The target is the lamin tail domain (LTD) of ifa-2, an intermediate filament protein from Caenorhabditis elegans. The site is the strand at the start of this domain, together with the beginning of the loop that follows.

Target sequence: SRTSYQRSAKGNVAIKETSPEGKFVILENTHRAKEEPLGDWKLKRKIDGKREIVFTFPSDYILHPFQSVKIFARGQGIANPPEVLIFEGDETFGVGANVQTILYNNKGEERATHIQRQ

Starting minibinder, 65 residues: LPDDTELEVEIVRKSDDKLLAYIYVNGEQVKKFTIPGNTKSITVLGVVISFQPAVNWFVYKFRFN

On the target, the strand runs through Ser1, Arg2, Thr3, Ser4, Tyr5, Gln6, Arg7, Ser8, Ala9 and Lys10, and Gly11 lies in the loop. All replacements are made in the binder, each time on the current lead, which is initially the starting design. Every structure and every verdict on binding here comes from prediction, not measurement.

The first variant changes phenylalanine 58 to serine and lysine 61 to glutamine, both in the binder's sixth strand. Neither old residue has assignable partners, because the starting design cannot be placed reliably on the target. The variant ranks just as poorly. Trading a ring and a positive charge for neutral polar groups leaves the placement uncertain.

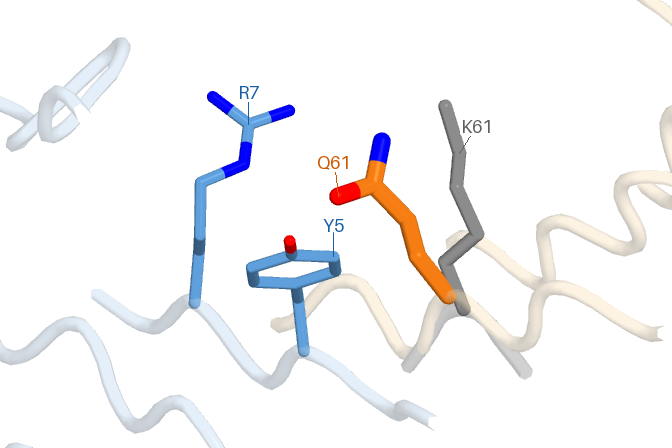
Lysine 61 to glutamine, with the old side chain in gray, the new one in orange, and target Tyr5 and Arg7 in blue. These views use one predicted model apiece and draw its polar contacts as dashes; the text counts only contacts that most of the models share.

In the same strand, the next variant takes asparagine 56 to leucine and lysine 61 to asparagine, again with no dependable contacts to start from. The ranking hardly moves. No clear docking arrangement emerges, and the starting design stays the current lead.

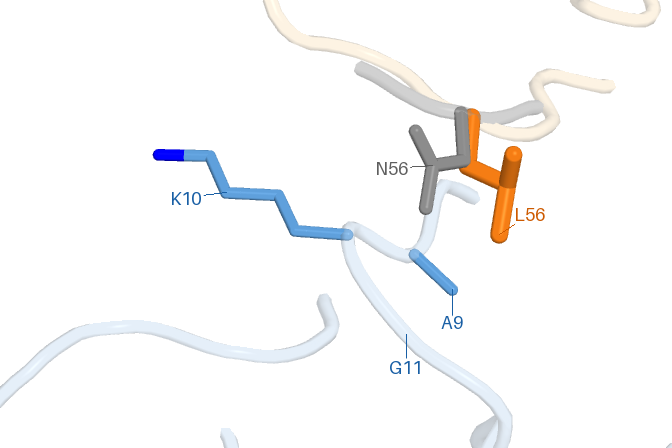
Asparagine 56 to leucine, beside target Ala9, Lys10 and Gly11.

Valine 55 to glutamine, in the preceding loop, is paired with tryptophan 57 to glutamate in the strand, replacing hydrophobic residues whose partners are unresolved. There is no predicted gain. Although glutamate could in principle complement this basic site, the binder's position remains in doubt.

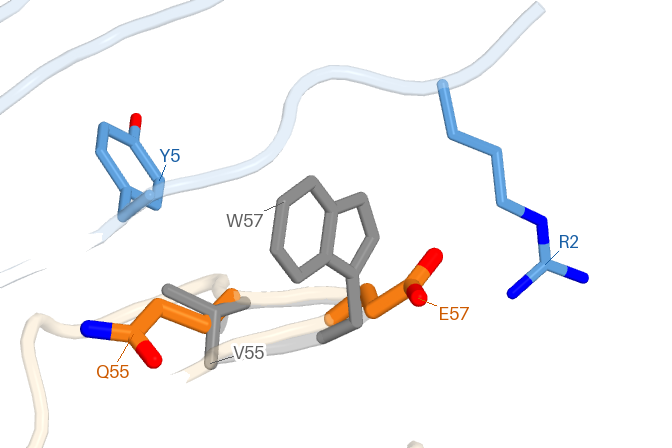
Tryptophan 57 to glutamate and valine 55 to glutamine, with the old binder laid onto the new pose near target Arg2 and Tyr5.

A more conservative variant changes valine 55 to isoleucine and phenylalanine 58 to tyrosine, neither of which has defined contacts beforehand. It ranks as low as the current lead. An extra carbon in the loop and a hydroxyl on the ring appear insufficient to settle the binder on the target.

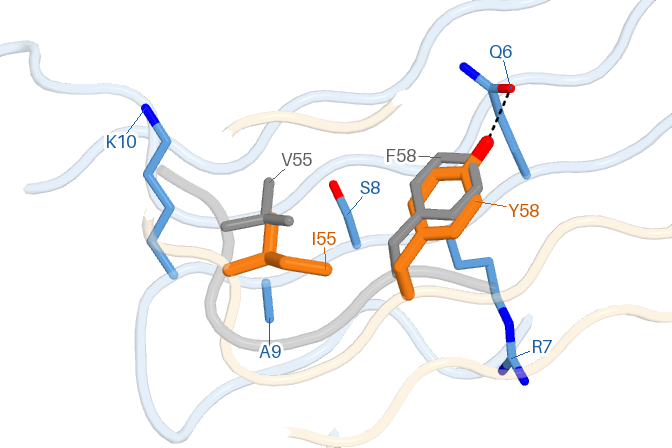
Phenylalanine 58 to tyrosine and valine 55 to isoleucine, alongside target Gln6 through Lys10.

Tryptophan 57 to glutamine and phenylalanine 58 to asparagine exchange neighboring strand aromatics, both without established partners, for amides. The computed result is equally poor. The new side chains can donate and accept hydrogen bonds, but no trustworthy interface forms.

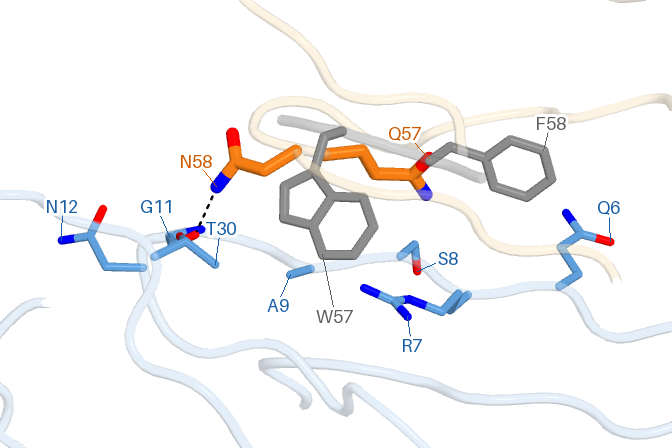
Tryptophan 57 to glutamine and phenylalanine 58 to asparagine, with target Gln6 through Ala9, Gly11, Asn12 and Thr30.

Further along the strand, where contacts are likewise unknown, valine 59 to arginine comes with asparagine 65 to threonine. Predicted binding stays as weak as before. With the docking still ambiguous, no structural reason can be given, and the starting design is retained.

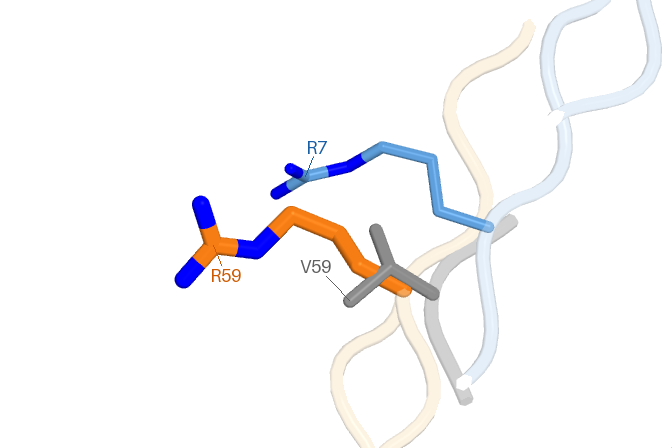
Valine 59 to arginine, shown with target Arg7.

Another variant changes asparagine 56 to aspartate and tryptophan 57 to phenylalanine, at the start of the strand, where the old residues have no reliable partners. It ranks slightly better and becomes the current lead. Asp56 and Phe57 both make backbone hydrogen bonds with the backbone of target Ala9. Asp56 also bonds to the backbone of target Gly11, and Phe57 rests against target Arg7. The smaller ring or the new carboxylate may help the strands pair, but their effects cannot be separated.

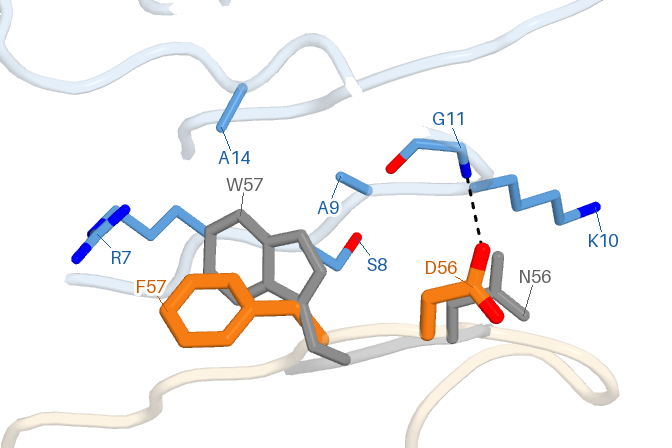
Tryptophan 57 to phenylalanine and asparagine 56 to aspartate, with target Arg7 through Gly11 and Ala14.

On this background, alanine 54 to aspartate is combined with valine 59 to tyrosine. Ala54, in the loop, only grazes target Lys10, while Val59 lies against target Arg7 and pairs with its backbone. The result is a large predicted gain, and both replacements carry forward. Asp54 now meets Lys10 in a salt bridge, and Tyr59 keeps both kinds of contact with Arg7. Elsewhere, binder Phe58 and Phe62 lose touch with target Ser8 and Ser4, respectively. Charge pairing is a plausible cause of the gain, though the broader tyrosine side chain may share the credit.

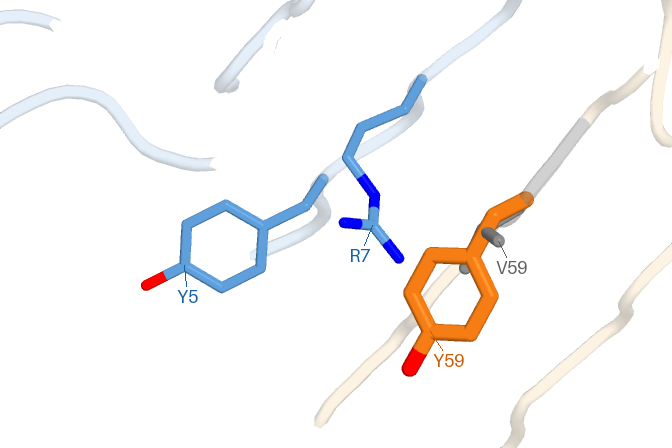
Valine 59 to tyrosine, next to target Tyr5 and Arg7.

Next come phenylalanine 58 to histidine and arginine 63 to threonine. In the current lead, Phe58 leans on target Gln6, and Arg63 shares a backbone hydrogen bond with target Thr3. The pair is computed to be unfavorable and is dropped. His58 stays on Gln6 and adds hydrogen bonds to target Ser8 and the Arg7 backbone, while Thr63 preserves the backbone pairing. However, binder Asp54 loses its packing and salt bridge with target Lys10, which may outweigh the additions.

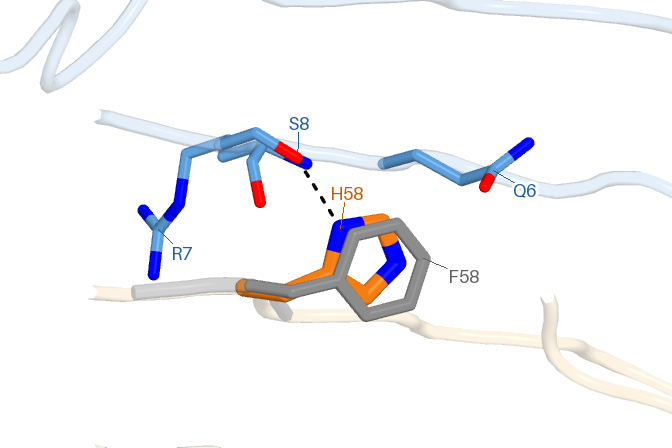
Phenylalanine 58 to histidine, with target Gln6, Arg7 and Ser8.

Phenylalanine 57 to glutamine and phenylalanine 62 to glutamine make the strand more polar. Phe57 pairs with the backbone of target Ala9, and Phe62 contacts target Arg2. The variant ranks about level with the current lead, which stays. Gln57 keeps the pairing, nestles against target Ala9 and Thr30, and hydrogen-bonds to Thr30 and the Gly11 backbone, while Gln62 shifts to target Ser4. These contacts may be offset at the strand's end, where binder Arg63 and Asn65 lose their backbone pairing with target Thr3 and Ser1, although Asn65 forms a different bond to Ser1.

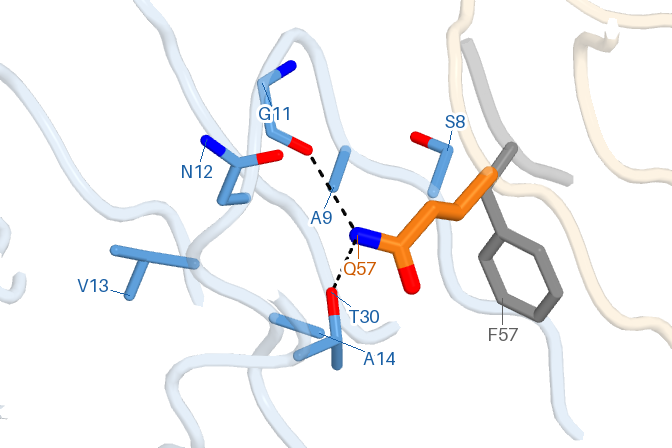
Phenylalanine 57 to glutamine, among target Ser8, Ala9, Gly11 through Ala14 and Thr30.

Phenylalanine 58 to leucine and arginine 63 to methionine revisit the residues that meet target Gln6 and Thr3. Predicted binding is essentially unchanged, and neither is kept. Leu58 reaches target Gln6 and Ser8, Met63 holds the backbone bond to Thr3, and the backbone of binder Ser50 picks up a hydrogen bond to Gln6. This suggests that neither the ring at 58 nor the charge at 63 is essential.

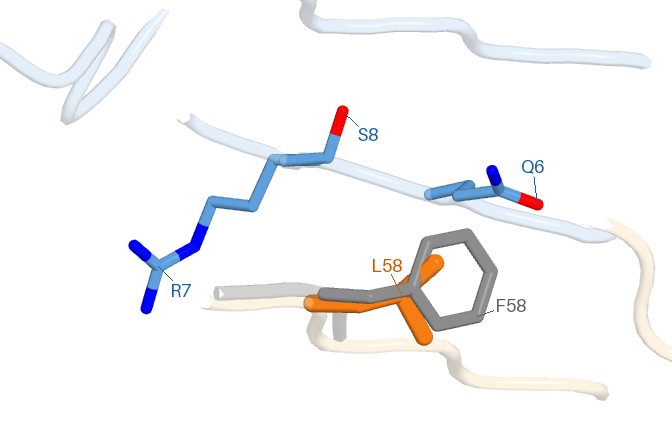
Phenylalanine 58 to leucine, beside target Gln6, Arg7 and Ser8.

Phenylalanine 58 to isoleucine is tried with asparagine 65 to histidine. Phe58 sits against target Gln6, and Asn65 pairs with the backbone of target Ser1. This variant ranks worse. Ile58 touches target Ser8 instead of Gln6, and binder Phe62 regains target Ser4. His65 keeps its pairing, spreads over target Ser1, Arg2 and Thr3, and hydrogen-bonds to Thr3. Losing the Gln6 contact could be the cost, but the histidine cannot be excluded.

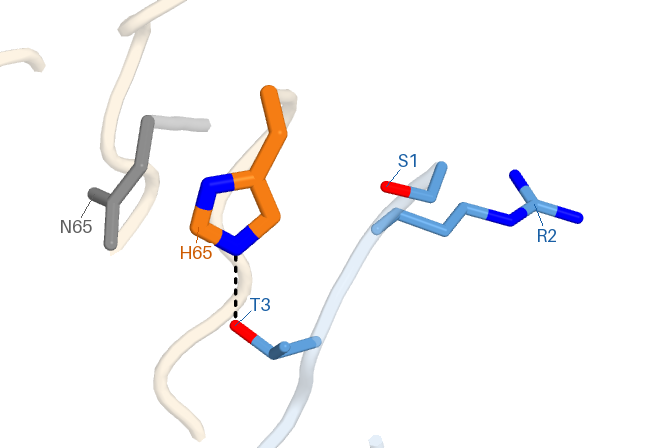
Asparagine 65 to histidine, with target Ser1, Arg2 and Thr3.

Phenylalanine 62 to serine and asparagine 65 to methionine alter the residue resting on target Arg2 and the one paired with target Ser1. The computed effect is roughly neutral, so the current lead stands. Ser62 contacts Arg2 and target Ser4, Met65 retains the backbone bond, and binder Tyr60 gains a hydrogen bond to Arg2. This end of the strand seems able to do without a large ring at 62.

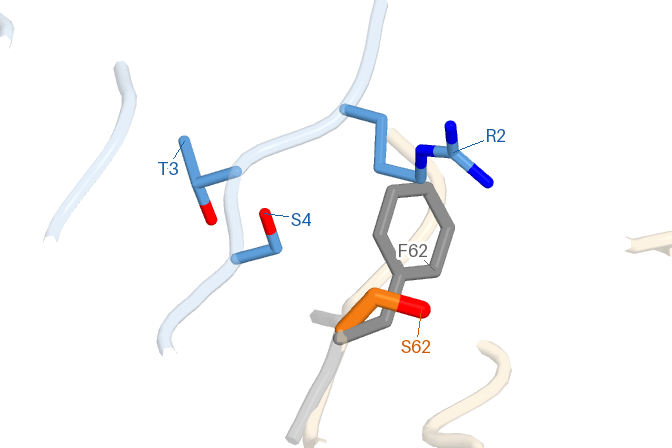
Phenylalanine 62 to serine, near target Arg2, Thr3 and Ser4.

The following variant takes phenylalanine 57 to isoleucine and arginine 63 to tryptophan, at positions whose backbones bond to target Ala9 and Thr3. Together they are predicted to diminish binding and are set aside. Both backbone bonds survive, and Ile57 adds a contact with target Thr30, so the contacts do not explain the loss.

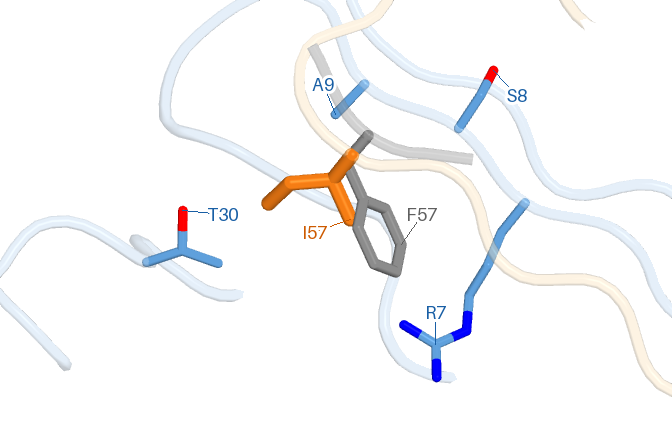
Phenylalanine 57 to isoleucine, with target Arg7, Ser8, Ala9 and Thr30.

Glutamine 52 to aspartate, in the loop, accompanies phenylalanine 64 to leucine in the strand. Gln52 only brushes target Lys10 and Glu110, while Phe64 lies on target Arg2. The combination is computed to be favorable and becomes the current lead. Asp52 presses against Lys10 and takes over the salt bridge from binder Asp54, whereas Leu64 makes only glancing contact with target Ser1 and Arg2. Position 52 may present a carboxylate to the lysine more effectively, although the leucine's contribution is not isolated.

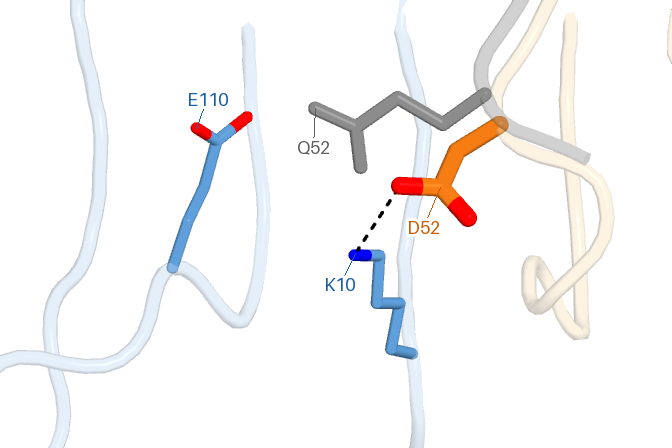
Glutamine 52 to aspartate, shown with target Lys10 and Glu110.

Valine 55 to glutamine is then combined with asparagine 65 to glutamine. Val55 skims target Ser8, Ala9 and Lys10, and Asn65 pairs with target Ser1. The outcome is a predicted loss. Gln55 settles against Ser8 and Ala9 and bonds to the backbones of Ala9 and Lys10, while Gln65 keeps the pairing. Binder Phe57 and Leu64 gain some packing, but Asp52 loses its contact and salt bridge with target Lys10, and Tyr60 leaves target Ser4. The glutamine at 55 may rearrange the loop at the expense of the charge pair.

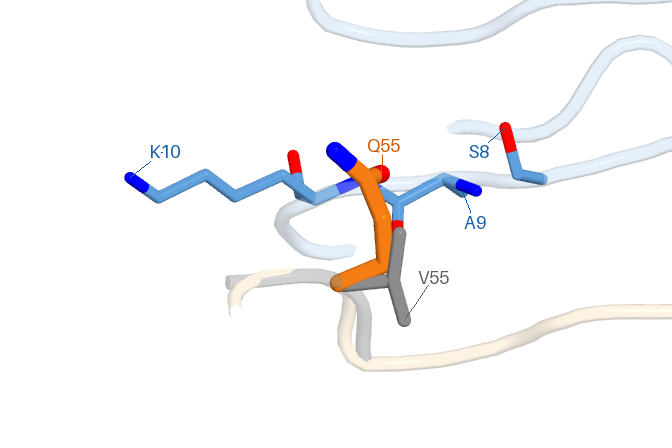
Valine 55 to glutamine, alongside target Ser8, Ala9 and Lys10.

The best design overall differs from the start in carrying Asp52, Asp54, Asp56, Phe57, Tyr59 and Leu64. It ranks far better than the starting design, and its interface is predicted with moderate confidence.

Final sequence: LPDDTELEVEIVRKSDDKLLAYIYVNGEQVKKFTIPGNTKSITVLGVVISFDPDVDFFYYKFRLN

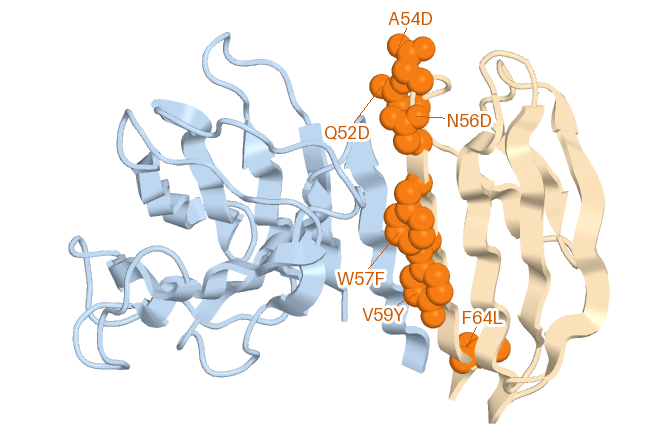
The whole final complex, with the target in pale blue, the binder in pale orange, and side chains that differ from the start as orange spheres.

For this target, the predictions favor a binder strand running antiparallel to the site. The backbones of binder positions 56 and 57 pair with target Ala9, 59 with Arg7, 61 with Tyr5, 63 with Thr3, and 65 with Ser1. The preferred side chains are an aspartate at 56, reaching the backbone of target Gly11, and aromatics at 57 and 59, covering target Arg7 and Tyr5, though each arrives with another replacement. Binder Tyr60 and Lys61 add packing on target Ser4 and Tyr5. Position 58 suits phenylalanine or leucine against target Gln6, while positions 62 to 65 accept several kinds of side chain.

In the preceding loop, the predictions favor aspartates at 52 and 54, within reach of target Lys10. They argue against giving up that salt bridge for extra hydrogen bonds, as happens in the variants with His58 or Gln55 on an acidic loop. They also disfavor Ile58 with His65, and Ile57 with Trp63. Added contacts alone do not raise predicted binding, and the best-ranked arrangement combines continuous backbone pairing with a negative charge beside the target's lysine.